Side-chain changes in a minibinder against an HMA domain-containing protein

The binder covers one face of a helix on the target, an HMA domain-containing protein from flowering plants (Mesangiospermae), along with the neighbouring strand and loops. Methionines and alanines form a nonpolar patch there, bordered by arginine and lysine. The structures and the effects of every change are computed, not measured.

Target sequence: MGFLASDKCIMLLQQKIVIKVQLHCRRCRSKAMKMAAMASGVNSVALAGEEKDQIVVVGEKVDAAGLTDLLRKKVGYATLELVEGVSVKA

Starting 90-residue binder: SDEIERELFRLAAAFVRAQADPNVSDDEEDEALNRLIAFMLQNGISKEFPRPLFDEIDIRDPGQDVQLIIRRARALIREYMRERRRRQNQ

A model of the two together, with the target as the first chain:
């Protein structure tokens, strides 16, 4: 848990995780979103990219590698593209 | 609360209807799913609940009885909310 409190505004430190997944069908896209939503620590899920083939997850203490493996098993070829810490205003 | 139960049901029913309606675009269906997921994450719905809900409300065949699916979803949501209230009172 990390705070950045430079002006008495409490910032929550979260992870931004981007996973590129082969989403060649409508059901694959829905399945990926549902699975990401159910992962521990996830606070938001979005589809991104011009081909809508990237899952963007924001959360705390998310197992990014575990989520990538789960998507690989249940949806399709998946690559973990980014894990970065982000500060969000609480 | 009764507001959370009502809204959860409304969003689930909207997703069921979006899946069943051939005039609803893939983007509109994705948006209905996204609204349901966002509501669940925002309101602390248990991570164990979405799986049985989605097992019930995902349409697999074009001939499925939409109204029966919606009634069953309502029953699931009602039971979940009863148990949630019970746990919060302990």
């Amino acid at each position: 848990m990390g705070f950045l409190a430079s002006d008495k505004c409490i910032m929550l430190l979260q992870q931004k995780i981007v996973i590129k997944v082969q989403l060649h069908c409508r059901r694959c896209r829905s399945k990926a979103m549902k699975m990401a939503a159910m992962a521990s620590g996830v606070n938001s899920v979005a589809l991104a990219g011009e081909e809508k083939d990237q899952i963007v997850v924001v959360g705390e203490k998310v197992d990014a590698a575990g989520l990538t493996d789960l998507l690989r098993k249940k949806v399709g070829y998946a690559t973990l593209e980014l894990v970065e810490g982000v500060s969000v205003k609480a | 609360s009764d507001e959370i139960e009502r809204e959860l049901f409304r969003l689930a029913a909207a997703f069921v209807r979006a899946q069943a309606d051939p005039n609803v675009s893939d983007d509109e269906e994705d948006e209905a799913l996204n609204r349901l997921i966002a509501f669940m994450l925002q309101n602390g719905i248990s991570k164990e609940f979405p799986r049985p809900l989605f097992d019930e409300i995902d349409i697999r065949d074009p001939g499925q009885d939409v109204q029966l699916i919606i009634r069953r979803a309502r029953a699931l949501i009602r039971e979940y909310m009863r148990e949630r209230r019970r746990r919060q009172n302990q």

The binder's second helix runs across this surface, with its third helix alongside. Each variant is made from the baseline, the best design so far, and compared with it.

1. The F15Y variant is predicted to leave the binder better able to bind the target. F15, on the first helix, has no steady target contact, whereas tyrosine lies against target K34 and hydrogen-bonds to it. The added hydroxyl probably explains the gain, which comes despite a lost salt bridge between binder D27 and target K52. F15Y joins the baseline.

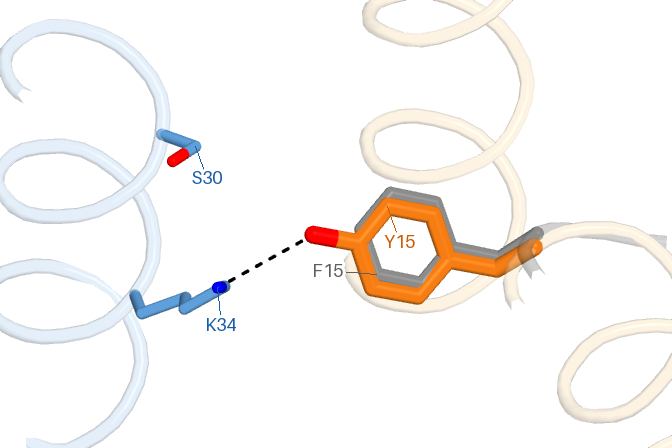
F15Y beside target S30 and K34, with the old side chain gray, the new one orange and target residues blue. These views use one predicted model apiece and draw its polar contacts as dashes; only those that persist from model to model count as bonds in the text.

2. If L33D is made, binding is likely to be far poorer. L33, on the second helix, rests against target S30 and K34; with aspartate, the binder cannot be placed reliably. A short, charged side chain presumably cannot replace leucine's nonpolar packing.

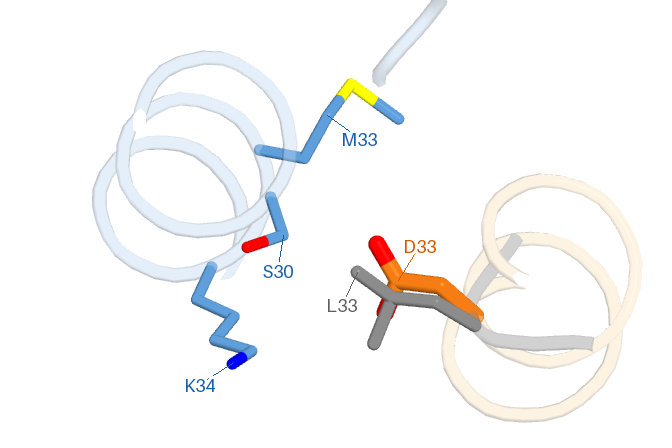
L33D laid onto the baseline pose, with target S30, M33 and K34.

3. The computed outcome of L33H for engagement of the target is a large loss. No dependable binding arrangement emerges, suggesting that a flat, polar ring fits poorly where leucine meets target S30 and K34.

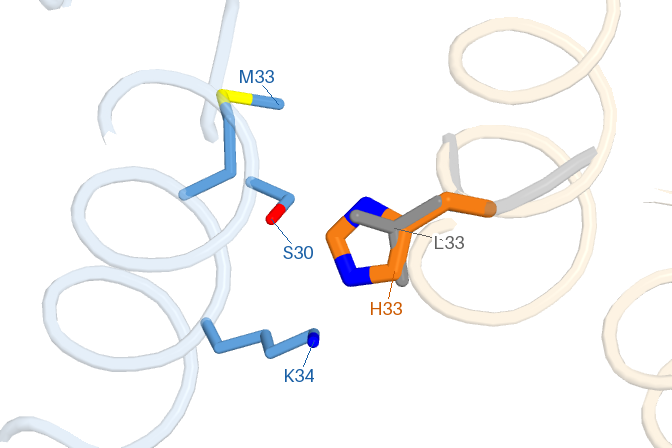
L33H superimposed on the baseline pose, near target S30, M33 and K34.

4. With P50I, predicted binding is enhanced. Proline, on the third helix, only grazes target M38, while isoleucine packs against it, although binder Y15 loses its packing with target K34. Better nonpolar contact may be responsible, and removing proline may also steady the helix. P50I is carried forward.

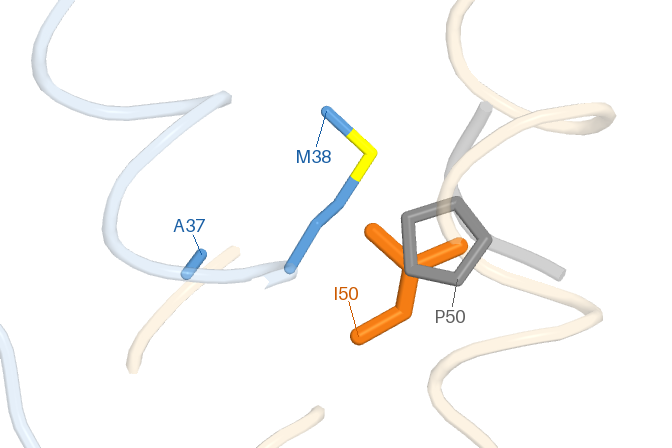
P50I with target A37 and M38.

5. L33H, now alongside I50, is one to drop: it is expected to bind far worse. Histidine keeps leucine's contacts with target S30 and K34, but the surroundings rearrange. Some packing is gained, while binder Y15 loses its hydrogen bond to target K34, binder D26 its salt bridge to target R26, and binder I37 its contact with target A37. Merely occupying the site seems insufficient.

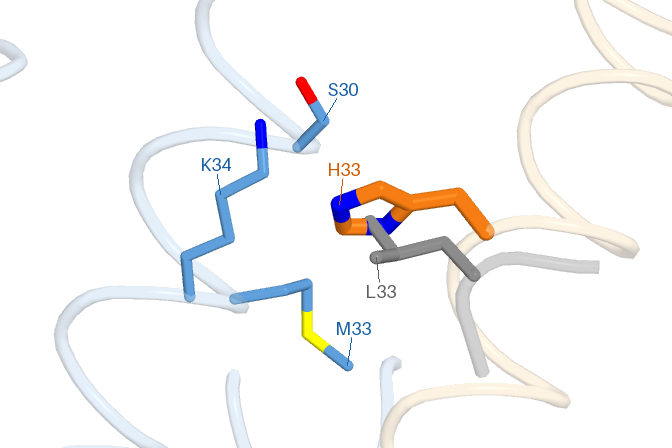
L33H with target S30, M33 and K34.

6. The L33W variant is predicted to leave the binder much less able to bind. Leucine's fit against target S30 and K34 gives way to an uncertain placement. Tryptophan is hydrophobic but much bulkier, so size and shape probably matter too.

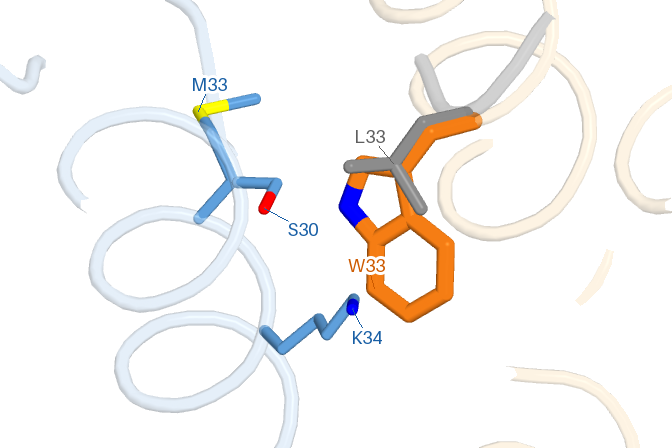
L33W overlaid on the baseline pose, with target S30, M33 and K34.

7. If L41T is made, binding is likely to be much poorer. L41, on the second helix, lies over target strand residues N43 and S44. Threonine instead hydrogen-bonds to the backbone of N43, and the binder shifts. That bond apparently cannot repay the lost packing.

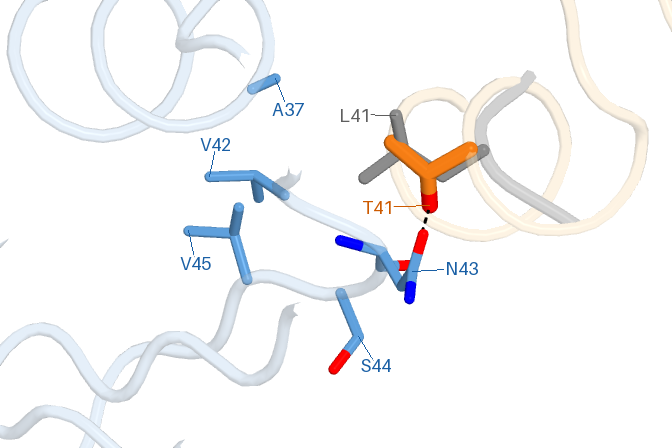
L41T with target A37, V42, N43, S44 and V45.

8. The modelled outcome of L41Q is a large loss of binding. Glutamine touches target N43 and S44 as leucine does, so the contacts do not explain the result. The position may need leucine's nonpolar character despite its polar neighbours.

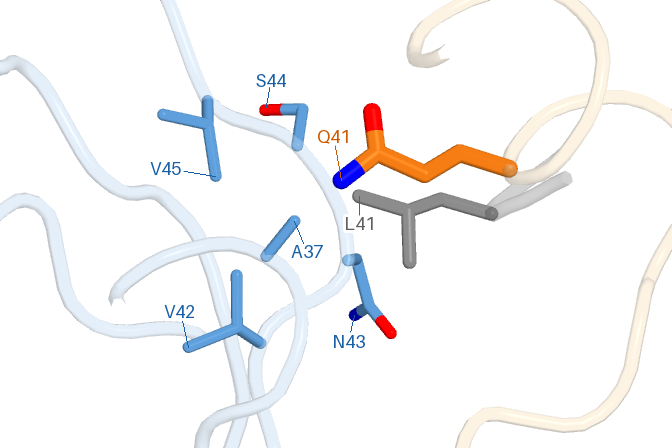
L41Q beside target A37, V42, N43, S44 and V45.

9. With N34L, computed binding is enhanced. On the second helix, asparagine brushes target M33, and leucine only brushes target V45 and A46, so direct contact explains little. The benefit may be indirect: binder Q19 gains packing and a backbone hydrogen bond with target R27, and binder D30 settles against target R29, though binder D26 stops packing against target R26. N34L enters the baseline.

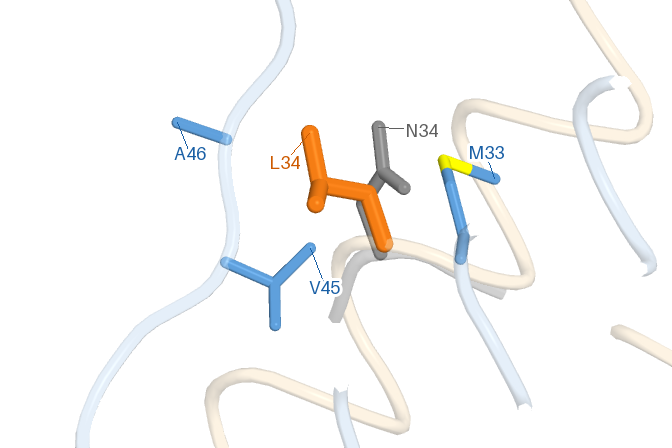
N34L with target M33, V45 and A46.

10. The R51K variant brings no predicted gain or loss. Either side chain reaches target M38 from the third helix, plausibly through its aliphatic stem, although binder F54 loses touch with that methionine. The baseline keeps R51.

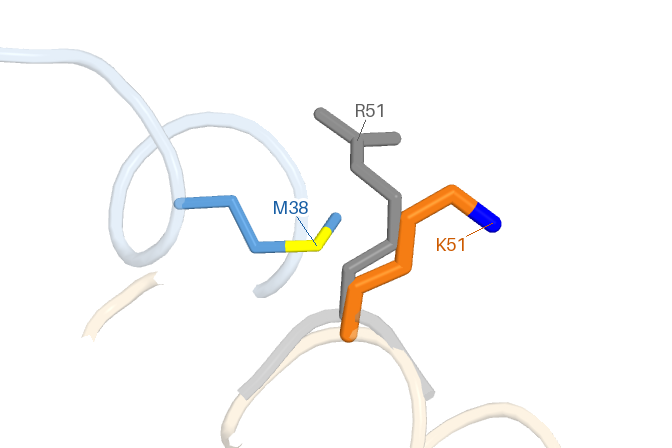
R51K beside target M38.

11. The D26N variant is expected to leave the binder about as able to bind. Aspartate and asparagine both merely skim target R29, so the charge here seems to matter little. D26 stays.

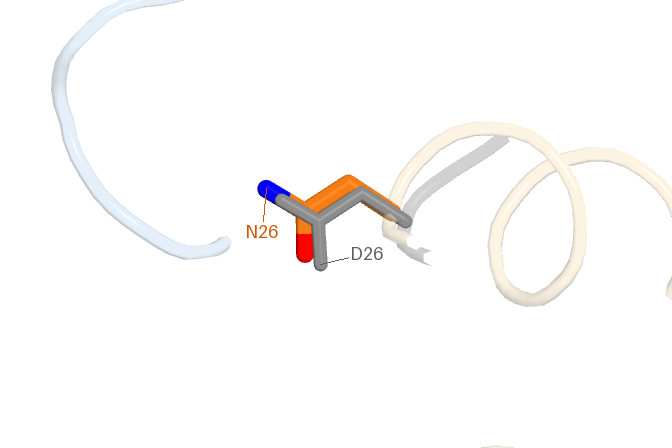
D26N, with no target residue close enough to be drawn.

12. If Q19D is made, binding is likely to be comparable. On the first helix, glutamine's packing and backbone hydrogen bond with target R27 are exchanged for a salt bridge to it. Binder D27 also switches salt-bridge partners, from target R29 to K52. The trades appear to balance, and Q19 stays.

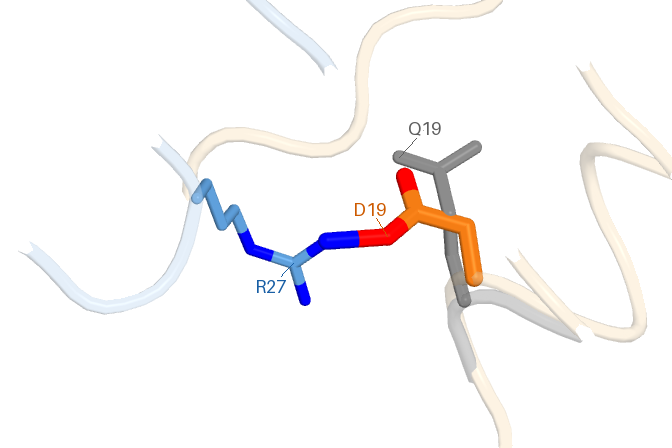
Q19D beside target R27.

13. The predicted outcome of L33D on the current baseline is a large loss. Leucine contacts target S30, M33 and K34; aspartate hydrogen-bonds to S30 and still touches M33, but leaves K34. Other contacts come and go, with binder I37 losing target V45. Partly burying a carboxylate probably costs more than the hydrogen bond returns.

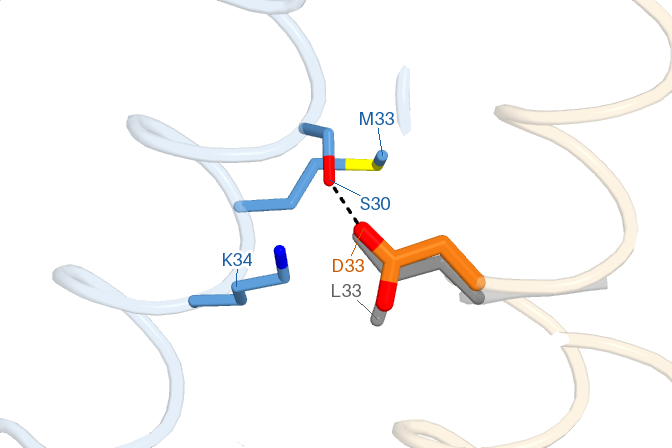
L33D with target S30, M33 and K34.

14. With F54R, modelled binding is sharply diminished. F54, on the third helix, covers target K34 and M38, and with arginine no credible complex is obtained. The likely trouble is losing an aromatic surface while bringing positive charge near a lysine.

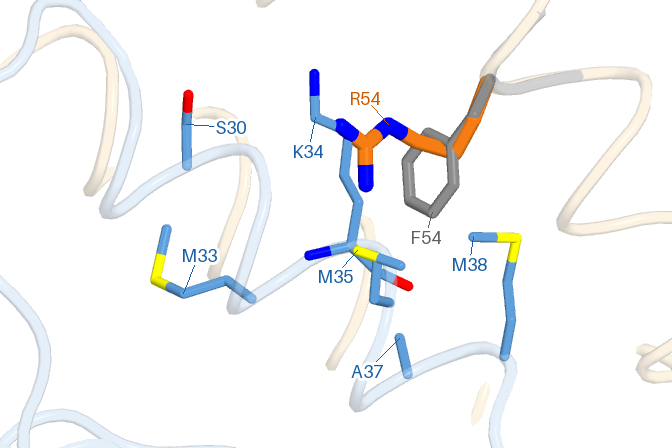
F54R laid onto the baseline pose, with target S30, M33, K34, M35, A37 and M38.

15. The D30E variant shows no real gain or loss in computed binding. On the second helix, glutamate retains the salt bridge to target R29 and packing with target R29 and M33, but not S30. Either acid seems to serve, and the baseline keeps D30.

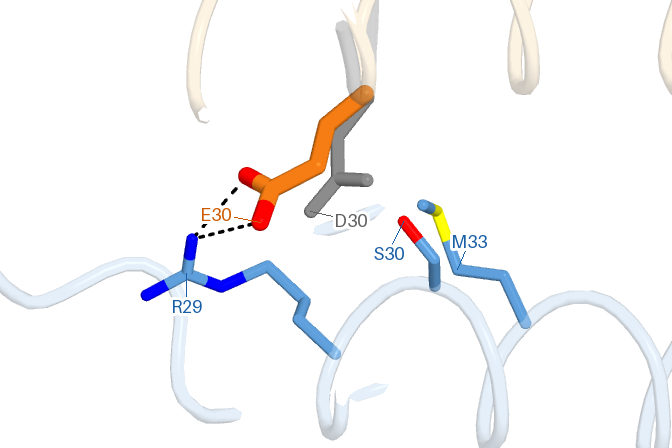
D30E with target R29, S30 and M33.

16. The I37Q variant is predicted to leave the binder far less able to bind. I37, on the second helix, sits among target M33, A37 and V45, where helix meets strand. With glutamine the binder's position becomes uncertain, presumably because an amide is poorly satisfied among these nonpolar side chains.

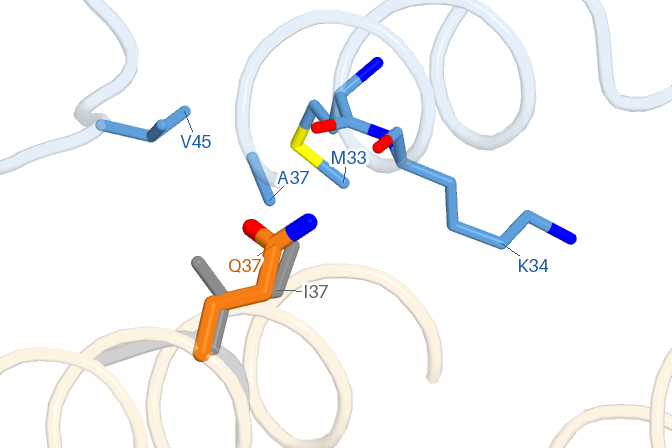
I37Q overlaid on the baseline pose, with target M33, K34, A37 and V45.

17. If D27Q is made, binding is likely to be similar. Binder D27 forms a salt bridge with target R29, whereas glutamine finds no lasting partner. Binder D30 still pairs with that arginine, which may make the bridge dispensable. The change is not kept.

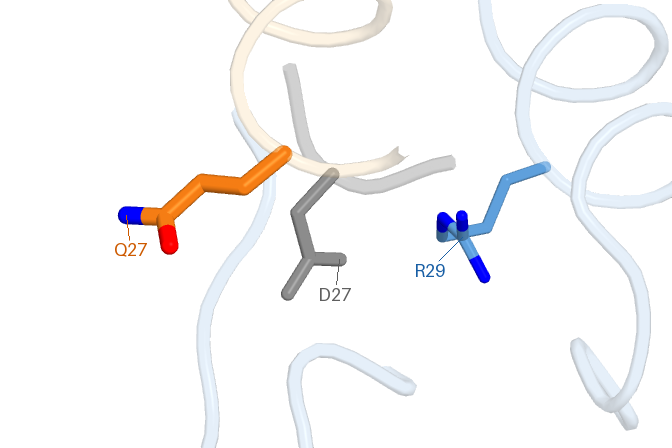
D27Q beside target R29.

18. The computed outcome of D27E is essentially no change. Glutamate keeps the charge yet loses the bridge to target R29. Binder Q19 also releases target R27, while binder D30 and L34 pick up target L47, perhaps in compensation. D27 stays.

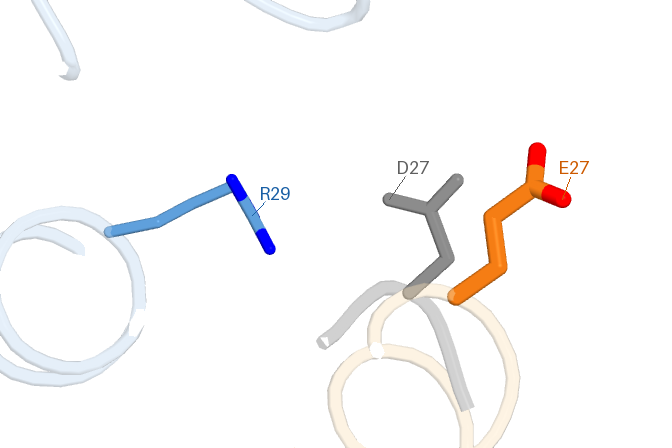
D27E beside target R29.

19. With Q19E, predicted binding is preserved. As with aspartate, a salt bridge to target R27 replaces glutamine's packing and backbone hydrogen bond, and binder D27 moves from target R29 to K52. Either way of holding R27 appears adequate, so the baseline stands.

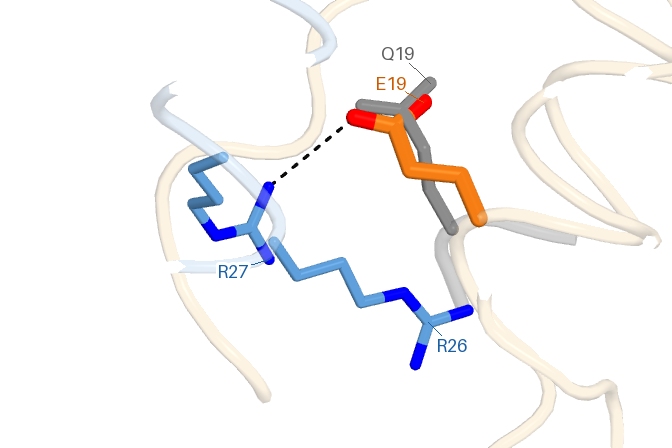
Q19E with target R26 and R27.

The best design overall is F15Y+P50I+N34L, from variant 9, and it is predicted to bind far better than the start.

Final sequence: SDEIERELFRLAAAYVRAQADPNVSDDEEDEALLRLIAFMLQNGISKEFIRPLFDEIDIRDPGQDVQLIIRRARALIREYMRERRRRQNQ

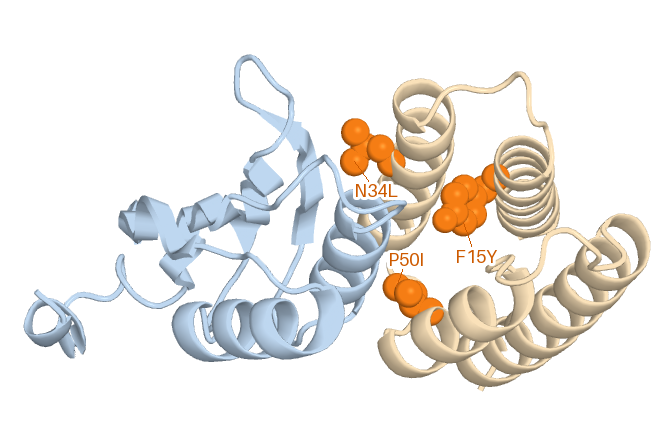
The final complex, with the target pale blue, the binder pale orange and the side chains changed by F15Y+P50I+N34L as orange spheres.

Against this target, the predictions favor an interface carried by nonpolar binder side chains: leucine at 33 against the target helix, isoleucine at 37 between helix and strand, leucine at 41 over the strand, and phenylalanine at 54 across target K34 and M38. They also favor a tyrosine at binder position 15 that hydrogen-bonds to target K34, and aliphatic residues at binder positions 34 and 50, though neither of those packs firmly against the target in the final complex.

Around this core, binder D30 pairs with target R29, and glutamate does about as well. Binder K47 hydrogen-bonds to the target backbone and binder D58 pairs with target K34, but neither is varied, so their importance is untested. Binder positions 19, 26, 27 and 51 accept the similar polar residues tried, without predicted benefit. What the predictions argue against is polar or charged replacements in the core, even those that gain a hydrogen bond, and anything as bulky as tryptophan at binder position 33.